Client: The target is a flagellar basal body-associated FliL family protein from Nocardioides, with this sequence: MLVLDPVQINLEGGHYLRIGIALQMTNNVAHAPDGSKALDATIDLFSGLDMADLGKAKERHHLKEELLEHLEHEYHGDVMGVYFTEFVTQ

The starting design is a 90-residue minibinder: STLSVEEALDLFAELLKRQPKDQSEYGVTAYSFALNFVSEEEILKIIGKKIKKGKAKGKTINEAFSFMSKEEIQDFVDEIAELIKEALSQ

Modelled complex:
């Protein structure tokens, strides 16, 4: 499991999201990869979203699945799961 | 979810070790990780039991934990662990 440092992202309407993620790696991974691609993908996906939508479990599940699909591609199948470790709106 | 109960609780314990127990970050970590498995409504019910006399109204999650004692935060974290265990066992 690779735990990444949280980032703060701008939401719609001047709101903010503080988000941290953990990457579940496959057993084929010899070295923890660089997490910058995962942080970039997270920023791109969550930037400008509606804070009220992020409070809905179905929307968070959908966004997490979409993030995982991007990271499976970016990490050549070495990422098999993504979990929120920090998820706070304000 | 791809995590077993044991994997989820092991990750939860790892994330909590990264946080000071006597600060709101400990509670925020439990809140944020629980969002992977349960609705925010279920989590807020547990928080509501710990915060008396309407002190939580209009406050951020960080502020809500700042009104809780170290013991109250630990009780919240213990209840979150049970909530995750129950959610993944169904």

What does the site look like?

Consultant: It is mostly strand surface. The binder's first helix lays Leu11, Leu15 and Arg18 over target Met1, Val3 and Thr85. Its second helix sets Ser32, Leu35 and Asn36 along the target strand from Tyr83 to Phe87, and binder Thr2 and Leu3 reach target Tyr83 from the N-terminal loop. All structures and binding changes here are computed predictions, not laboratory measurements.

Client: The first round makes the binder edits Leu11Ile and Phe33Tyr. What happens?

Consultant: They are predicted to destabilize the complex greatly, so the starting design remains the parent sequence. Ile11 rests on target Met1 as leucine does, and position 33 still only grazes target Phe84. Binder Thr2 loses its hydrogen bonds to target Gln24 and Tyr83, but the contacts don't clearly explain so large a drop.

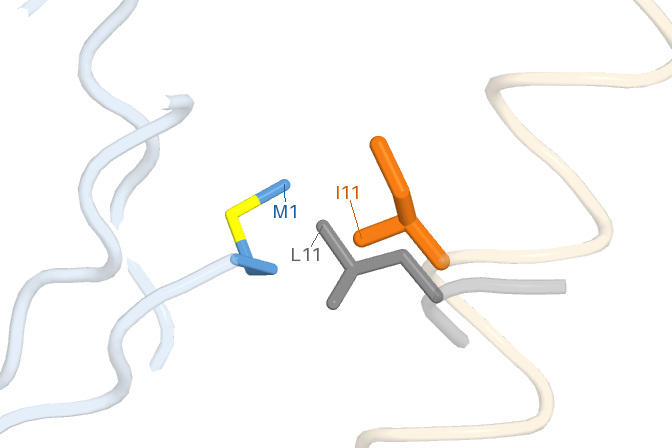
Leu11Ile beside target Met1, with the old side chain gray, the new one orange and target residues blue. Each close-up shows one of several predicted models, with close polar atoms joined by dashes; the text follows the consensus of the predictions, so the two can differ.

Client: What about Leu15Val with Phe33Ile?

Consultant: Predicted stability is about the same, and neither edit is kept. The smaller Val15 still covers target Val3 and Thr85, while Ile33 settles against target Thr85. Binder Leu3 and Phe37 gain packing as Thr2 loses its hydrogen bonds. A shorter hydrophobic side chain at 15 seems tolerable, at least in this pairing.

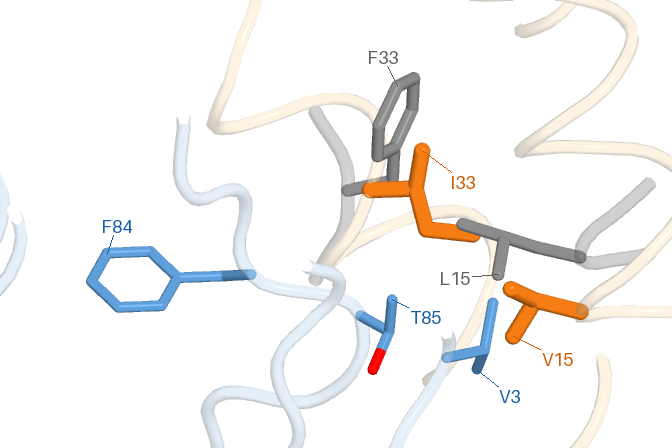
Leu15Val and Phe33Ile with target Val3, Phe84 and Thr85.

Client: And Leu3Lys with Val28Trp?

Consultant: That pair is predicted to destabilize the complex severely and is dropped. In the parent sequence, Leu3 lies against target Tyr83, and Val28 skims target Glu86 and Val88. The variant cannot be placed reliably, so its contacts are unknown. A charge on a hydrophobic contact or a bulky ring on the second helix could each be responsible.

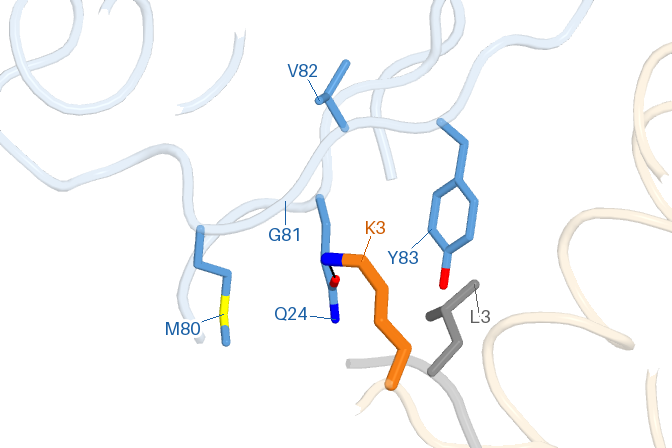
Leu3Lys near target Gln24, Met80 and Tyr83.

Client: How do Thr2Leu, Arg18Phe and Ser32Trp fare?

Consultant: Strong destabilization is predicted, so the parent sequence stands. No dependable binding arrangement emerges. Binder Ser32 normally sits against target Glu86 and Phe87 and hydrogen bonds to the latter's backbone, where tryptophan may not fit. The other edits remove a hydroxyl at 2 and replace a side chain lying on target Val3, so the cause isn't isolated.

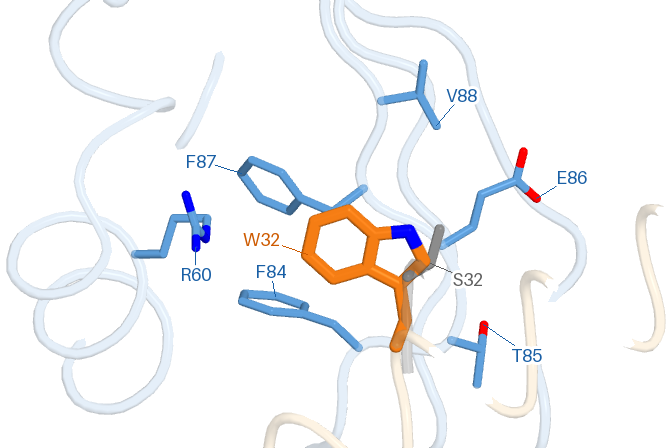
Ser32Trp with target Arg60 and the strand from Phe84 to Val88.

Client: What do Leu3His and Arg18Thr do?

Consultant: They are predicted to destabilize the complex and aren't carried forward. His3 stays on target Tyr83 and adds a hydrogen bond to it, but Thr18 no longer reaches target Val3. Elsewhere, some contacts form while binder Thr2's hydrogen bonds go. Arginine's long hydrocarbon stem may supply packing that threonine cannot.

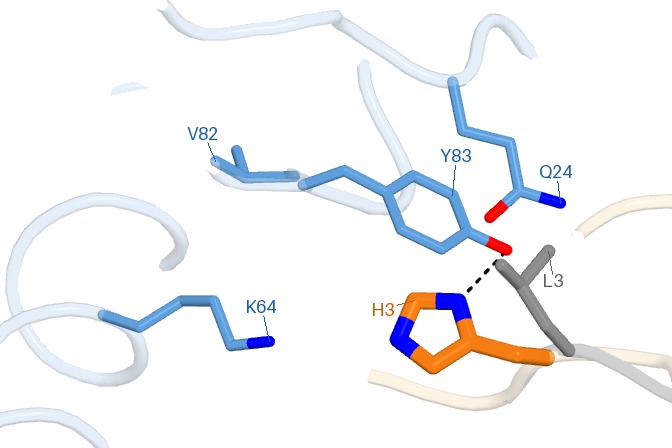
Leu3His with target Gln24, Lys64, Val82 and Tyr83.

Client: What about Leu11Phe with Asn62Asp?

Consultant: This pair is predicted to stabilize the complex, and both edits enter the parent sequence. Leu11 touches only target Met1, whereas Phe11 spans target Met1, Val3, Ala22 and Thr85, a largely nonpolar patch suited to a broad ring. Binder Leu3 and Phe37 also gain packing, and Thr2's hydrogen bonds disappear, suggesting they are dispensable. Position 62 has no lasting target contact either way, so phenylalanine is the likelier contributor, though this round doesn't separate them.

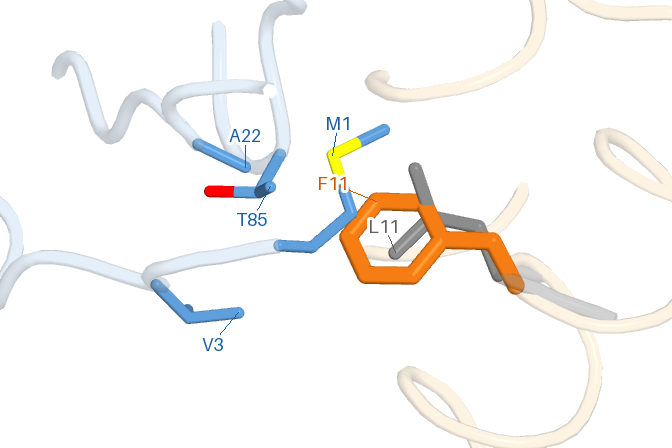
Leu11Phe with target Met1, Val3, Ala22 and Thr85.

Client: And Ser1Asp, Leu15Ala and Asn36Leu together?

Consultant: They are predicted to destabilize the complex sharply, and none is kept. The variant's placement is uncertain. In the parent sequence, Asn36 hydrogen bonds to target Lys64 and the backbone of target Phe84, which a leucine side chain cannot do. Alanine at 15 also offers less cover for target Val3 and Thr85, and Asp1 adds charge near target Tyr83. Any of these might contribute.

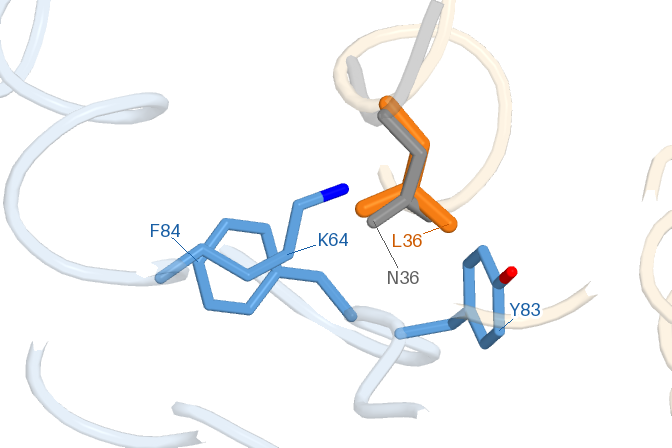
Asn36Leu, overlaid on the parent sequence's pose, with target Lys64, Tyr83 and Phe84.

Client: What comes of Ser32Ala and Ser39Glu?

Consultant: A large predicted destabilization, so both are discarded. Ala32 touches target Thr85 and Glu86 but lacks the hydroxyl that bonds to the backbone of target Phe87. Binder Leu35 loses its contact with that phenylalanine too. Position 39 stays at the fringe, near target Ala57. Serine 32 may help hold the helix in register on the strand.

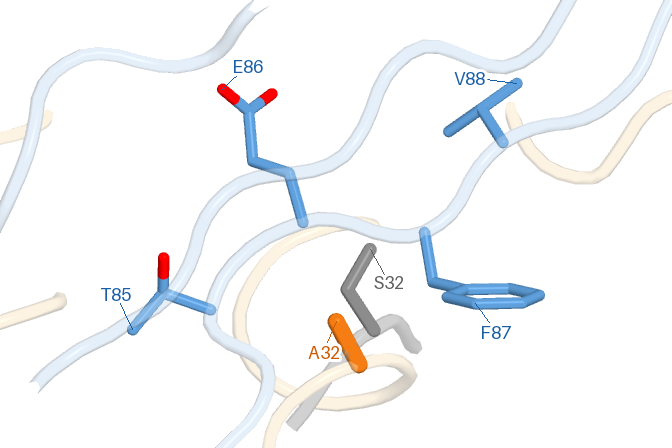
Ser32Ala beside target Thr85, Glu86, Phe87 and Val88.

Client: How about Phe11Leu with Asn36Glu?

Consultant: These are predicted to destabilize the complex greatly, leaving the parent sequence as it is. Glu36 forms a salt bridge with target Lys64 and retains the other contacts there. However, Leu11 gives up target Val3 and Thr85, and binder Ser32 loses its bond to the target backbone. The new charge pair apparently cannot make up for those losses.

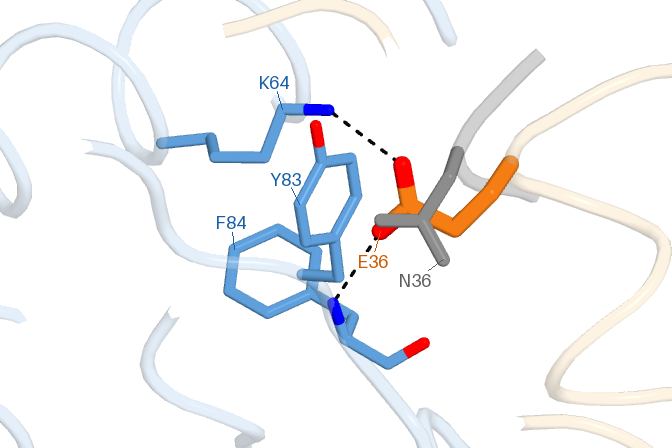
Asn36Glu with target Lys64, Tyr83 and Phe84.

Client: What happens with Arg18Val, Thr29Leu and Leu35Thr?

Consultant: The complex is predicted to be heavily destabilized, and the edits are set aside. There is no trustworthy structure to inspect. Before the edits, binder Leu35 lies against target Arg60 and Phe87, binder Arg18 covers target Val3, and Thr29 only brushes target Thr85. Shorter, beta-branched residues at 18 and 35 could cost both reach and helix stability.

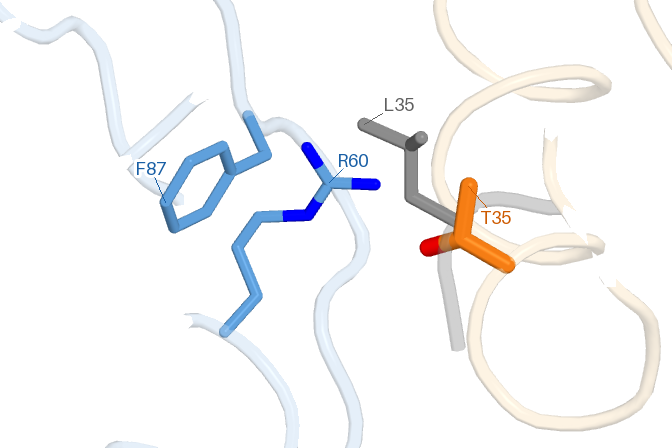
Leu35Thr with target Arg60 and Phe87.

Client: And Glu25Arg, Glu40Gln and Thr60Ala?

Consultant: Together they are predicted to stabilize the complex, and all three join the parent sequence. Binder Glu25 holds a negative charge near target Glu86. Arginine turns that into a salt bridge, though it also approaches the target's own positive Arg18. Gln40 remains marginal near target Gly55 and Arg60. Ala60 lets go of target Gln90, while binder Ile61 gains target Val88. Relief of repulsion between the acids is plausible, but no edit can take sole credit.

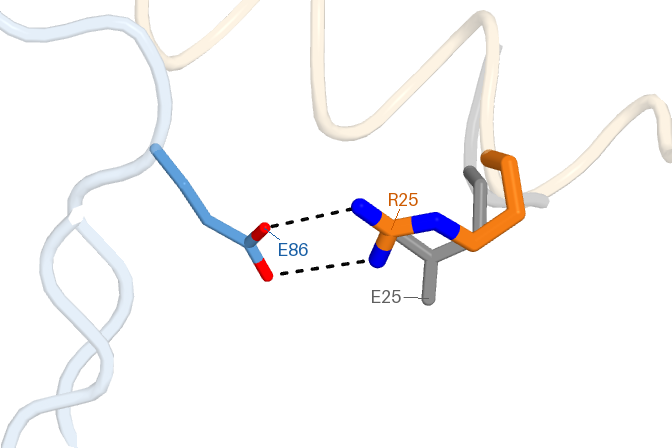
Glu25Arg with target Glu86.

Client: What do Leu15Gly and Val28Gly do?

Consultant: They are predicted to destabilize the complex severely and are dropped. The binder finds no convincing position. Glycine strips away the side chains resting on target Val3 and Thr85 from position 15 and on target Glu86 from 28. Its flexibility may also loosen both helices.

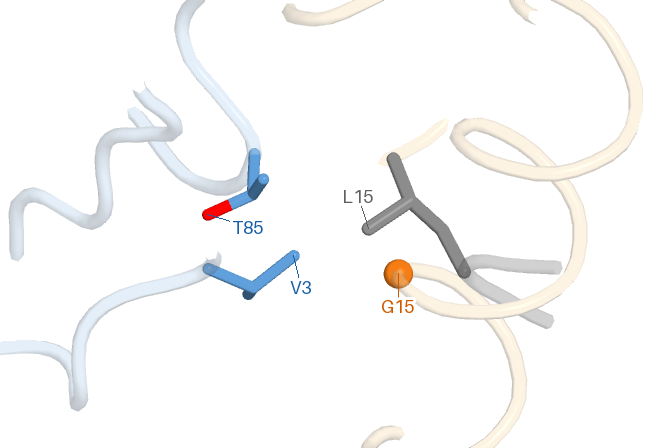
Leu15Gly with target Val3 and Thr85.

Client: How does the round with Thr2Asn, Ser4Thr and Arg25Lys go?

Consultant: It leaves predicted stability essentially unchanged, so the parent sequence stays. Asn2 hydrogen bonds to the backbone of target Met80 and, through its own backbone, to target Tyr83. Position 4 remains off the interface. Lys25 loses the salt bridge to target Glu86. Either the new bonds compensate, or avoiding an acid at 25 matters more than forming the bridge.

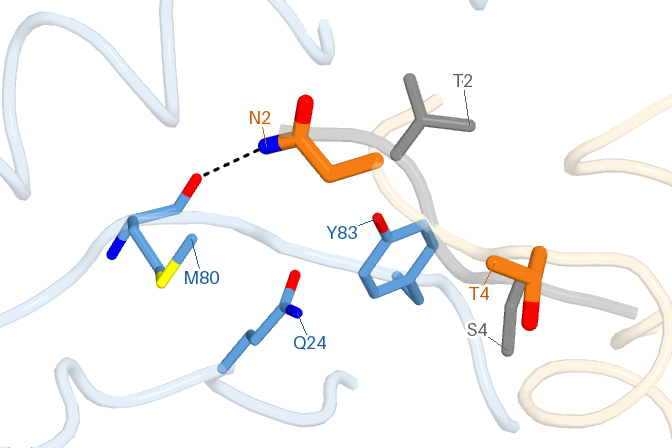
Thr2Asn and Ser4Thr with target Gln24, Met80 and Tyr83.

Client: What about Ser4Thr, Ile51Leu and Gly58Glu?

Consultant: They are predicted neither to stabilize nor to destabilize the complex appreciably, and aren't adopted. All three sit in loops without sustained target contact, before or after. Binder Ile61 slips off target Val88, which suggests that contact contributes little.

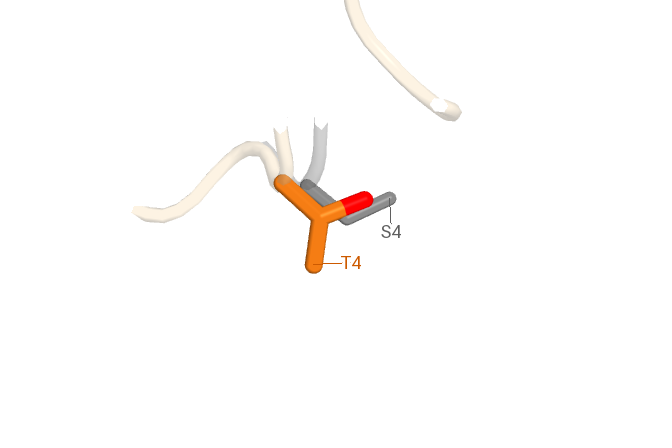
Ser4Thr, with no target residue close enough to be drawn.

Client: And Phe11Leu with Tyr26Gly?

Consultant: The prediction is that they destabilize the complex, so neither is kept. Leu11 holds only target Met1, giving up target Val3, Ala22 and Thr85. That supports the value of the ring, although glycine at 26, which doesn't contact the target, could separately weaken the second helix.

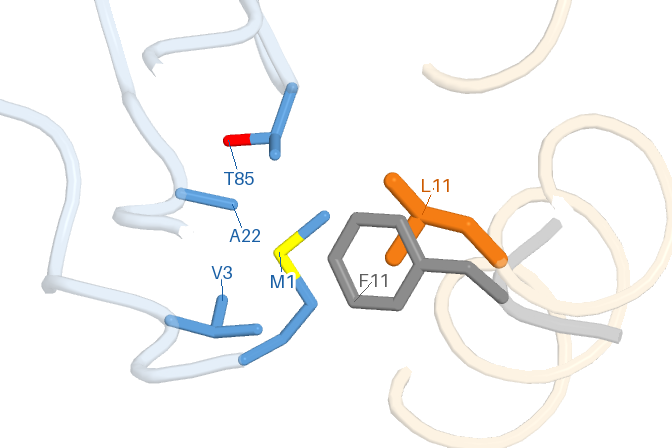
Phe11Leu with target Met1, Val3, Ala22 and Thr85.

Client: How do Thr2Val and Leu15Asp fare?

Consultant: They are predicted to destabilize the complex strongly and are discarded. Position 2 hardly meets the target in either form. Asp15 keeps target Thr85 but loses target Val3, and binder Leu3 comes away from target Met1. Pressing a carboxylate against this mostly nonpolar surface probably costs hydration with little in return.

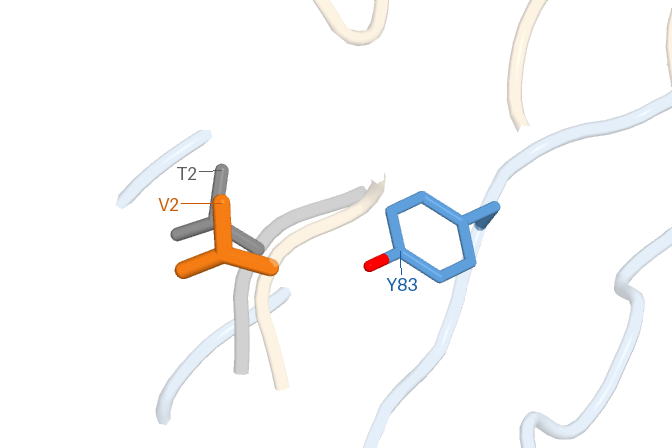
Thr2Val beside target Tyr83.

Client: What happens with Leu3Tyr, Phe33Ala and Leu35Pro?

Consultant: A large destabilization is predicted, and the parent sequence is retained. The variant has no well-defined placement. Proline at 35 may distort the second helix where it meets target Arg60 and Phe87. Tyrosine at 3 might also disturb packing on target Met1 and Tyr83, while Phe33Ala removes a ring that only skims target Phe84.

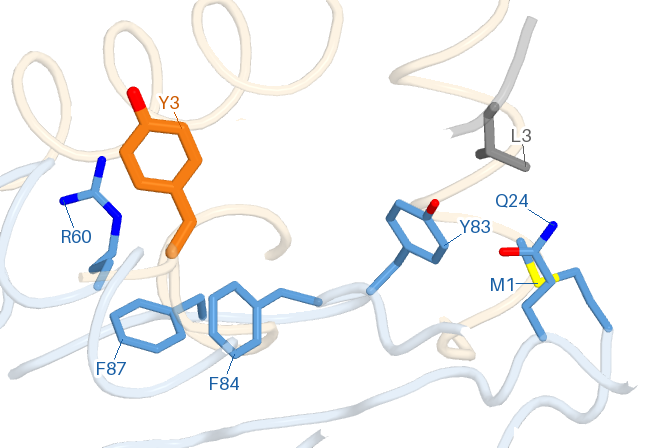
Leu3Tyr, overlaid on the parent sequence's pose, with target residues including Met1, Gln24 and Tyr83.

Client: Which design is best overall?

Consultant: The one carrying Leu11Phe, Glu25Arg, Glu40Gln, Thr60Ala and Asn62Asp. It is predicted to form a far more stable complex than the starting design, and its interface is modelled with confidence. Its sequence is: STLSVEEALDFFAELLKRQPKDQSRYGVTAYSFALNFVSQEEILKIIGKKIKKGKAKGKAIDEAFSFMSKEEIQDFVDEIAELIKEALSQ

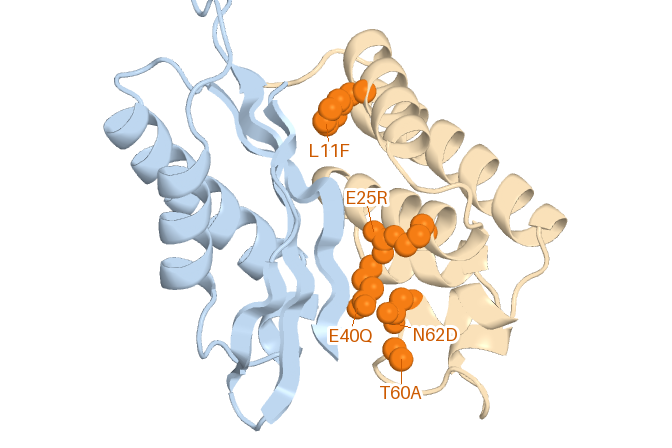
The whole final complex, with the target pale blue, the binder pale orange and side chains that differ from the start as orange spheres.

Client: So what does this target want from a binder?

Consultant: Every round combines edits, so the preferences at single positions are inferences. The predictions favor hydrophobic cover over target Met1, Val3, Ala22 and Thr85, supplied by phenylalanine at binder position 11, leucine or perhaps valine at 15, and a long side chain such as arginine at 18. Leucine at 3 extends that cover to target Tyr83.

On the binder's second helix, they favor Ser32 and Asn36, small polar residues that hydrogen bond to the target strand's backbone, with Leu35 against target Arg60 and Phe87. Near target Glu86, they favor a compact valine at 28 and a basic residue over an acid at 25. They disfavor charges at 3 or 15, bulky rings at 28 or 32, and glycine or proline in the two main contact helices.